The target was a DUF6078 family protein from unclassified Parabacteroides.

Target sequence: MQENFDYTLVPGRFAHCFHCDCRKAGECLRYQITAFLPTDLRNVTTVNPLYTPADEGCSYFKSCTPLVYAEGMNRMLADLPYEKANAIKQRMLAHFGKTHFYRLKRKERYFTPEDQLVVKRIFQNAGIKEQPQYDAYIERFDW

Starting minibinder: GKERKKRKREILKKIRKLMRKFFAVKFKFEYLKKKGELKKNPELEQRYHKALNELHDEIDELMSEFPELEDDDDELDAEFKKLEKKFEKAVSQ

Here is the predicted structure of the unmutated complex.
């Protein structure tokens, strides 16, 4: 977790976990956010203090590694040969549909991690080994 | 309103002008490629690729700024294909 984590991002429904002896505590979002609790917050939702996870794994585990969303496509096709840029655009239109494609282009929607995998595959199928270039990246935890 | 319809017509006119410019550039690009002139000048080839990508992106930007053009998508697509056929025929001669 970054030192500058903004605790206001934590949804009220998201359960905190105070099991400091958990083997996965260093990777668990529920535990890691406890370090950022505001001093004026009187109540938090918690995992049952008496809950003991199974040896195989914890059913409440949430990774503290954020998901990466991407924004914008102004740079994505600009430096490619036109024929490949157009082929990629047409495959993206076919996959996303016209309405959603333009929402992605206008930055009204983010490319999800899954969307980014699809775009990467489209690039690879067009013979482009370079990674797709997005205008920005947004990190979001999987609450 | 009357102002919204006037703006839509102005944007469509812009898009159509860009489409014609796009195909004029593409025709010259394909003609030079056919004559072998681009192999002699890789920098010129890259300039044509960039110009085509920029014109295409400008059309997309106008489409993205004016979502009401969804009603005109079929007409714009038909115009694009008509221009495409016209220039493909010219290049093949």
């Amino acid at each position: 977790m970054q030192e500058n984590f903004d605790y206001t991002l934590v949804p009220g429904r998201f359960a905190h976990c105070f099991h400091c002896d958990c083997r996965k505590a260093g990777e668990c979002l529920r535990y890691q956010i406890t370090a950022f609790l505001p001093t004026d917050l009187r109540n938090v939702t918690t995992v049952n203090p008496l809950y003991t996870p199974a040896d195989e794994g914890c059913s409440y585990f949430k990774s503290c590694t954020p998901l990466v969303y991407a924004e914008g496509m102004n740079r994505m096709l600009a430096d490619l040969p036109y024929e490949k840029a157009n082929a990629i655009k047409q495959r993206m239109l076919a996959h996303f549909g016209k309405t959603h494609f333009y929402r992605l282009k206008r930055k009204e929607r983010y490319f999800t991690p899954e969307d980014q995998l699809v775009v990467k595959r489209i690039f690879q199928n067009a013979g482009i080994k370079e990674q797709p270039q997005y205008d920005a990246y947004i990190e979001r935890f999987d609450w | 309103g009357k102002e919204r319809k006037k703006r839509k017509r102005e944007i469509l006119k812009k898009i159509r002008k860009l489409m014609r410019k796009f195909f004029a550039v593409k025709f010259k690009f394909e003609y030079l490629k056919k004559k072998g002139e681009l192999k002699k000048n890789p920098e010129l080839e890259q300039r044509y690729h960039k110009a085509l990508n920029e014109l295409h992106d400008e059309i997309d930007e106008l489409m993205s700024e004016f979502p009401e053009l969804e009603d005109d998508d079929d007409e714009l697509d038909a115009e694009f294909k008509k221009l495409e056929k016209k220039f493909e025929k010219a290049v093949s001669q």

All structures and outcomes here were computed, and none was measured in an experiment.

## Design 1: H49R

The binder's His49, on helix 2, rested against the target's Pro81 and hydrogen-bonded to the backbone of its Tyr82. With H49R, predicted affinity was far lower than for the starting design, which remained the current lead. No reliable pose emerged, perhaps because a long, charged side chain fitted poorly where the compact ring had been.

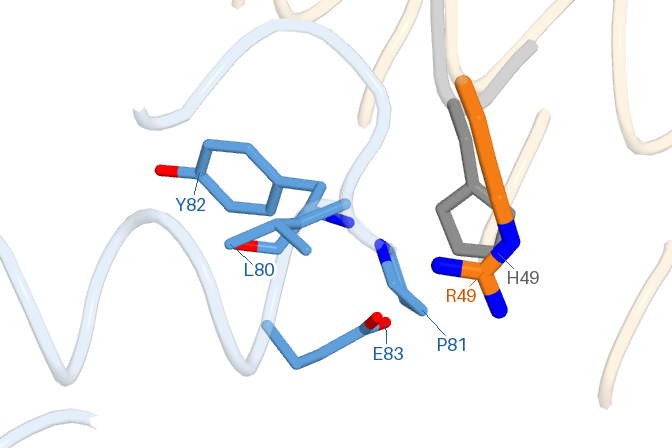
H49R laid onto the lead's pose, with the old side chain in gray, the new one in orange and target Leu80, Pro81, Tyr82 and Glu83 in blue. Throughout, dashed lines are the polar contacts of just the one model drawn; only those that persist from model to model count as bonds in the text.

## Design 2: F22W, L52Q and E65L

Phe22 on binder helix 1 and Leu52 on helix 2 both lay against target Tyr82, while Glu65, further along helix 2, grazed target Arg106. Substituting all three sent computed binding sharply down. The binder could not be placed with confidence. Disturbed hydrophobic packing around Tyr82 was a plausible cause, though no single substitution could be blamed.

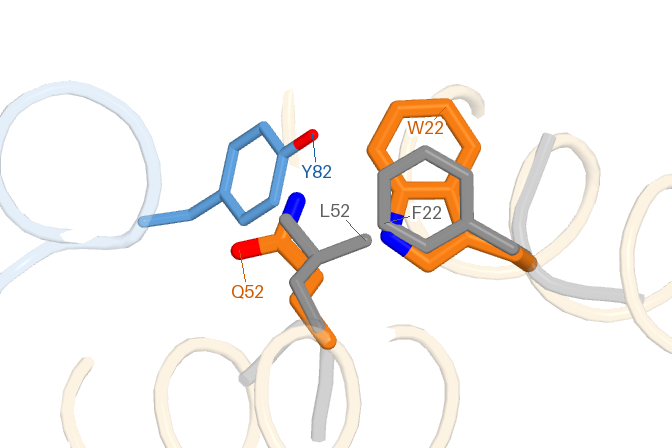
L52Q and F22W beside target Tyr82.

## Design 3: Q46N

Q46N shortened a helix 2 side chain that only brushed target Asp79. Predicted affinity was about the same, and the substitution was not kept. Asn46 made no lasting contact, suggesting that the original touch mattered little. Elsewhere, binder His56 gained a hydrogen bond to target Tyr82.

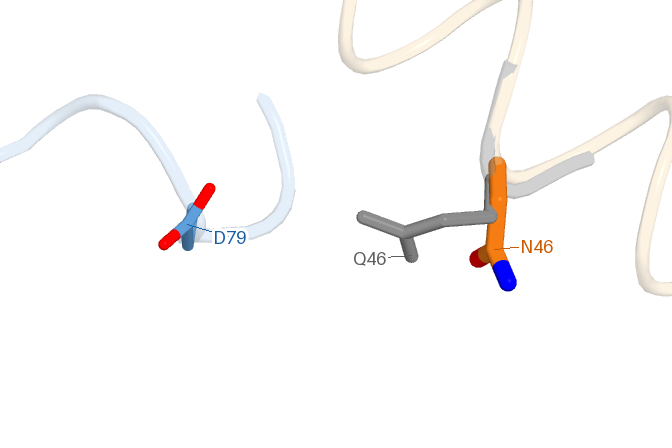
Q46N with target Asp79.

## Design 4: F22W, D60R and D73E

In the current lead, Phe22 touched target Tyr82, Asp60 on helix 2 formed a salt bridge with target Lys89 and leaned on Lys105, and the loop residue Asp73 paired with target Lys98. The triple substitution was far inferior by the score and gave no dependable pose. A bulky, positive arginine between target lysines may have been unfavorable, but its effect was not isolated.

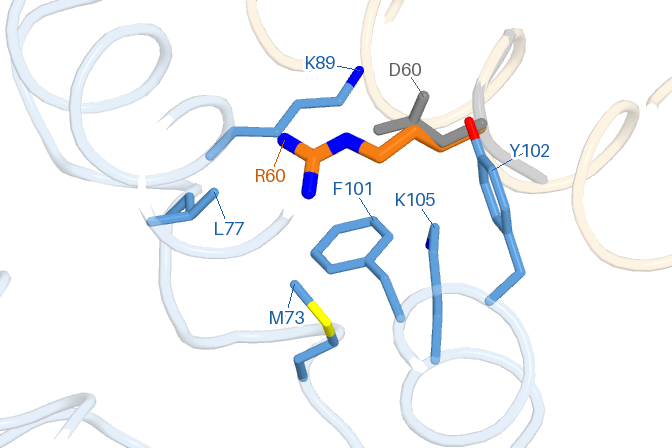
D60R laid onto the lead's pose, among target Met73, Leu77, Lys89, Phe101, Tyr102 and Lys105.

## Design 5: E61Y

Glu61 on binder helix 2 made only glancing contact with target Lys105. E61Y left computed binding essentially unchanged and was not carried forward. The tyrosine found no steady partner, although binder His56 gained a hydrogen bond to target Tyr82 and binder Asp60 settled against target Tyr102.

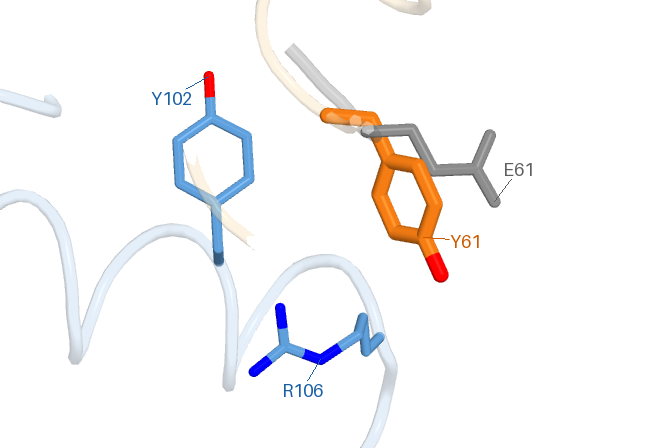
E61Y with target Tyr102 and Arg106, the old binder laid onto the new pose.

## Design 6: L52A, E61Y and S64R

Here E61Y was joined by substitutions at Leu52, which touched target Tyr82, and at Ser64 on helix 2, which lay against target Arg106 and made a backbone hydrogen bond with it. The modelled interface deteriorated severely, leaving no trustworthy pose. Since E61Y alone had been neutral, L52A, S64R or the combination was the likelier cause.

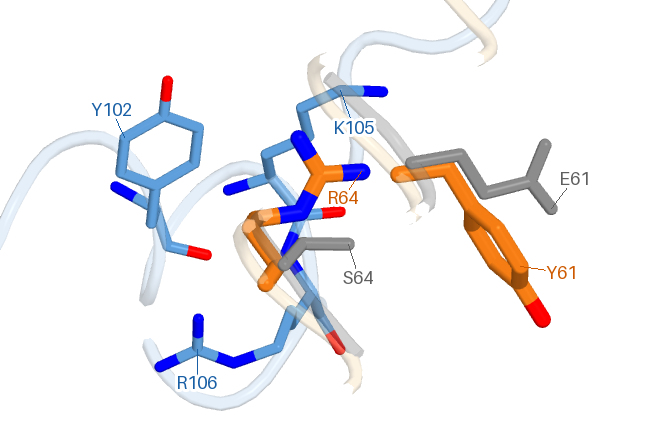
S64R and E61Y laid onto the lead's pose, with target Tyr102, Lys105 and Arg106.

## Design 7: E70K

E70K reversed the charge of a binder loop residue that hydrogen-bonded to target Thr99. The design was about level by the score, so the current lead stood. Lys70 held no stable contact, and the bond from binder His56 to target Tyr82 appeared again. The link to Thr99 seemed dispensable.

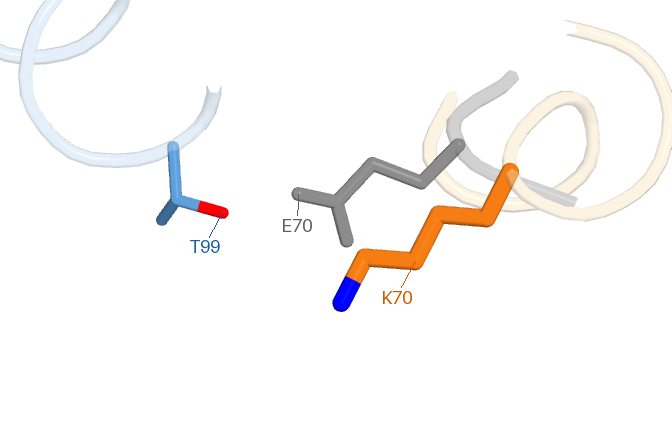
E70K with target Thr99.

## Design 8: L52V

L52V changed only the binder leucine that sat against target Tyr82. Predicted affinity was lower, and the pose became uncertain. Valine is also hydrophobic, but it is shorter and less suited to helices, so the position probably needed leucine's reach and shape.

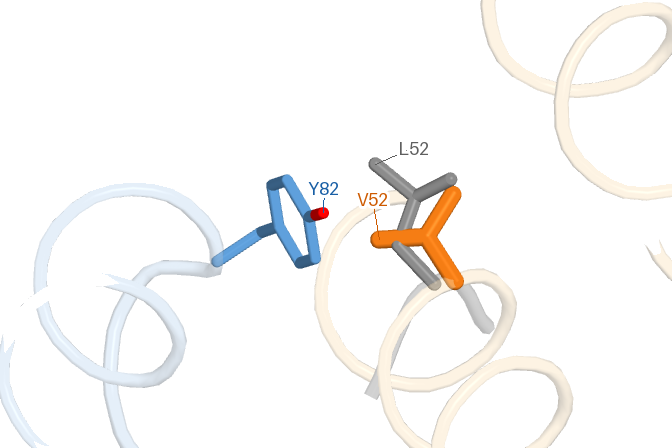
L52V beside target Tyr82.

## Design 9: H49F, L52A and E70R

This design replaced binder His49 and Leu52, which together held target Pro81 and Tyr82, and Glu70, the partner of target Thr99. Computed binding went down steeply, with no convincing placement of the binder. Position 70 had already tolerated a positive charge, which pointed toward the other substitutions without separating them.

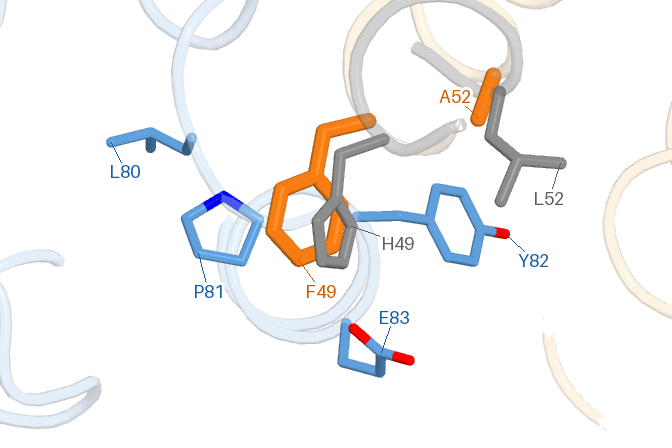
H49F and L52A laid onto the lead's pose, with target Leu80, Pro81, Tyr82 and Glu83.

## Design 10: D73I

Asp73 in the binder's loop formed a salt bridge with target Lys98. With D73I, predicted affinity hardly moved, and the current lead was retained. Ile73 made no persistent contact. The lost bridge probably contributed little, as is common for ion pairs exposed to water.

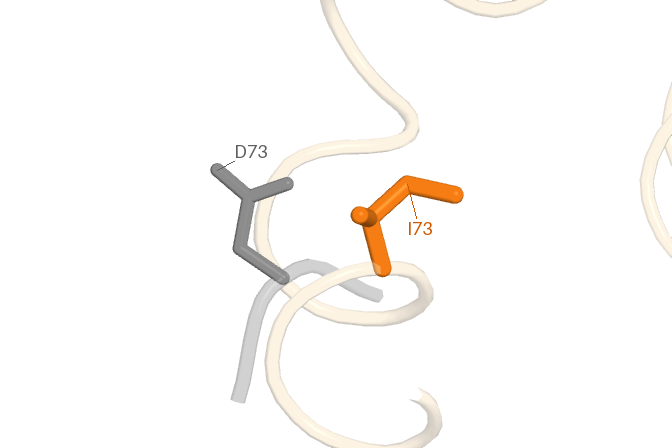
D73I, the old binder laid onto the new pose, with no target residue near enough to draw.

## Design 11: H49L, H56S and M63W

Along binder helix 2, His49 met target Pro81 and Tyr82, His56 touched and hydrogen-bonded to target Lys89, and Met63 rested on target Tyr102. Replacing them together gave a design that was inferior by the score. The binder adopted a different pose in which none of the new residues steadily engaged the target, and their individual effects could not be told apart.

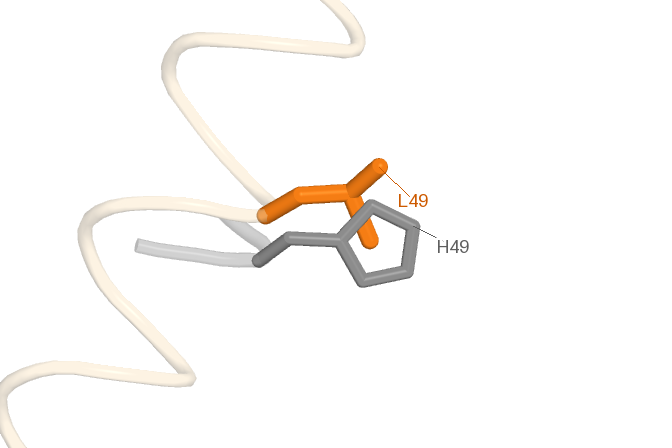
H49L, the old binder laid onto the new pose, with no target residue within drawing range.

## Design 12: H56R

H56R replaced the binder histidine that bonded to target Lys89. The modelled interface was about as good as before, and the substitution was left behind. Arg56 lay against target Tyr82 but brought its positive charge near Lys89, so packing and repulsion may have offset each other. Binder Ser64 also gained a hydrogen bond to target Arg106.

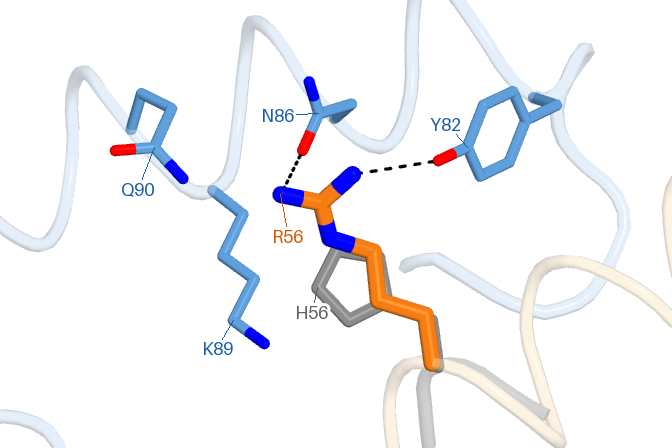
H56R among target Tyr82, Asn86, Lys89 and Gln90.

## Design 13: K33R

Lys33 on binder helix 1 formed a salt bridge with target Glu83. Computed binding held steady with K33R, and the current lead stayed. Arginine made the same bridge, suggesting that either positive side chain served.

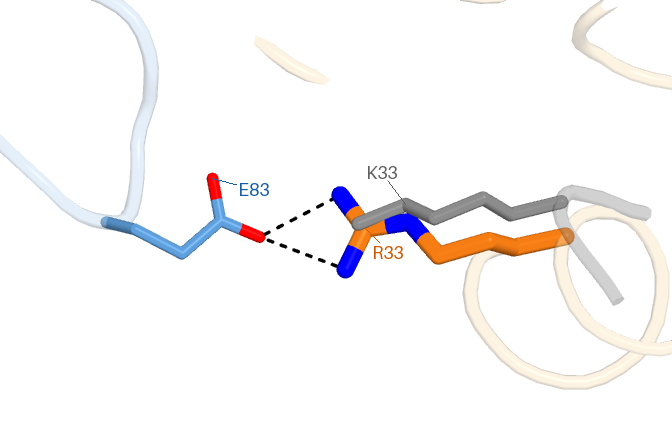
K33R with target Glu83.

## Design 14: D60G

D60G removed the binder side chain that paired with target Lys89 and leaned on Lys105. Predicted affinity was far higher, and this design became the current lead.

Gly60 itself only skimmed target Tyr102, but the pose shifted. Binder Asp57 took over the bridge to Lys89 and the packing against Lys105, while binder His56 switched its hydrogen bond from Lys89 to target Tyr82. Backbone hydrogen bonds between binder Asn53 and target Ala78, and between binder Ser64 and target Arg106, were lost. Glycine usually destabilizes a helix, but here the freed space probably let helix 2 seat more favorably.

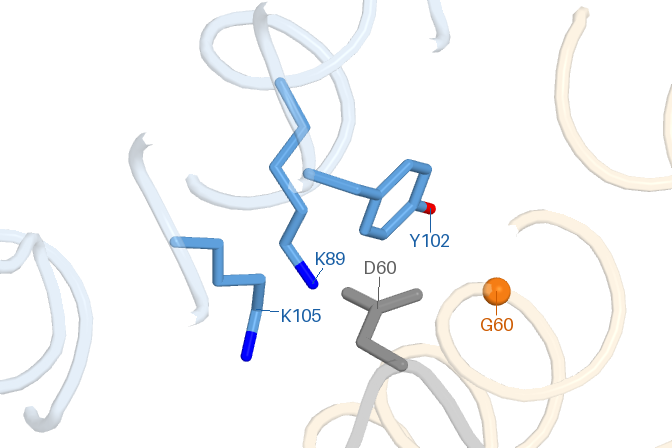
D60G with target Lys89, Tyr102 and Lys105.

## Design 15: K50R, E61D and S64Q

On helix 2 of the new lead, Lys50 had no regular partner, Glu61 touched and formed a salt bridge with target Arg106, and Ser64 lay against target Tyr102 while hydrogen-bonding to Arg106. The modelled interface improved with these substitutions, and all three joined D60G in the current lead.

Arg50 paired with target Asp79, Asp61 paired with target Lys105, and Gln64 nestled against target Lys98 and Tyr102. Binder Gln46 gained a hydrogen bond to the target backbone at Asp79, as did Asn53 at Leu77 and Ala78. Binder Asp57 gave up its Lys89 bridge and its packing against Lys105. Better charge pairing may have helped, but the credit belonged to the set.

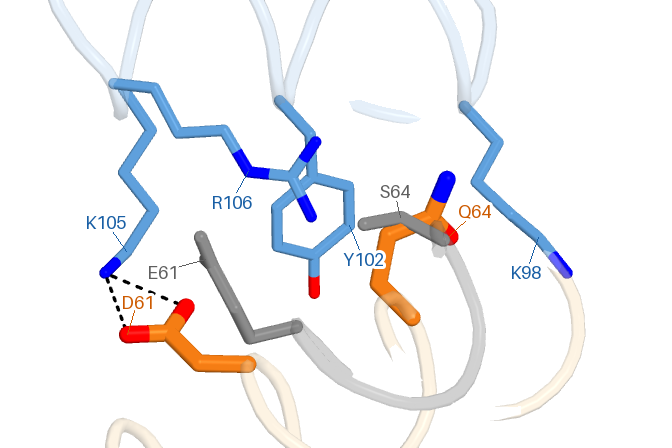
S64Q and E61D with target Lys98, Tyr102, Lys105 and Arg106.

## Design 16: H49D

Binder His49 still rested on target Pro81 and bonded to the backbone of Tyr82. With H49D, computed binding went far down, and the substitution was dropped.

Asp49 kept those contacts, so they alone did not explain the result. The binder lost the Lys33 bridge to target Glu83 and the hydrogen bonds to the target backbone at Asp79 and Ala78, while its Lys26, Asp57 and Asp73 gained bridges to target Glu83, Lys89 and Lys98, respectively. Taken with H49R, this suggested that the site suited a largely neutral histidine better than a charge of either sign.

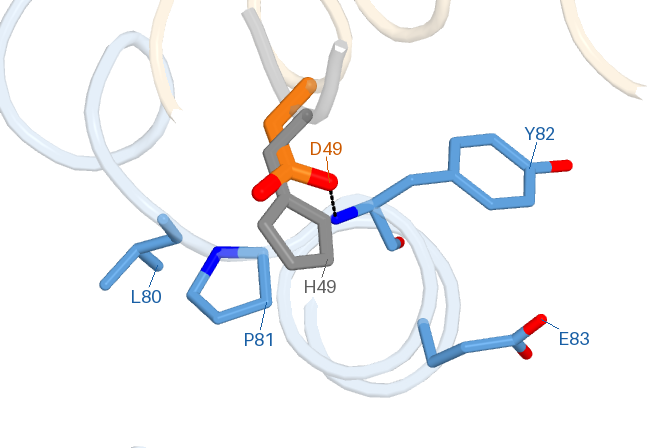
H49D with target Leu80, Pro81, Tyr82 and Glu83.

## What this target wants

The best was design 15, which carried K50R, D60G, E61D and S64Q and had far higher predicted affinity than the start.

Final sequence: GKERKKRKREILKKIRKLMRKFFAVKFKFEYLKKKGELKKNPELEQRYHRALNELHDEIGDLMQEFPELEDDDDELDAEFKKLEKKFEKAVSQ

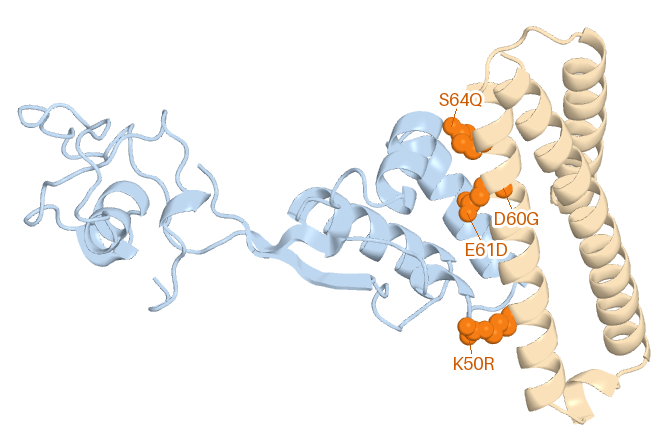
The final complex, with the target in pale blue, the binder in pale orange and side chains that differ from the start as orange spheres.

The predictions favored a binder that surrounded target Pro81 and Tyr82 with hydrophobic Phe22 and Leu52 and a histidine at 49, while its Asn53 bonded to the neighboring target backbone. Every design that altered position 22, 49 or 52 fared worse, although 22 was never changed alone. Binder position 56 accepted histidine or arginine, and 33 accepted lysine or arginine opposite target Glu83.

The largest predicted gain came from glycine at binder position 60, facing target Tyr102. On that background, a positive Arg50, a short acidic Asp61 and a longer polar Gln64 were favored as a group. Single substitutions at binder positions 46, 61, 70 and 73 made little difference in the starting pose. The predictions argued against a charge at 49, a shorter side chain at 52 and, less certainly, bulk at 60.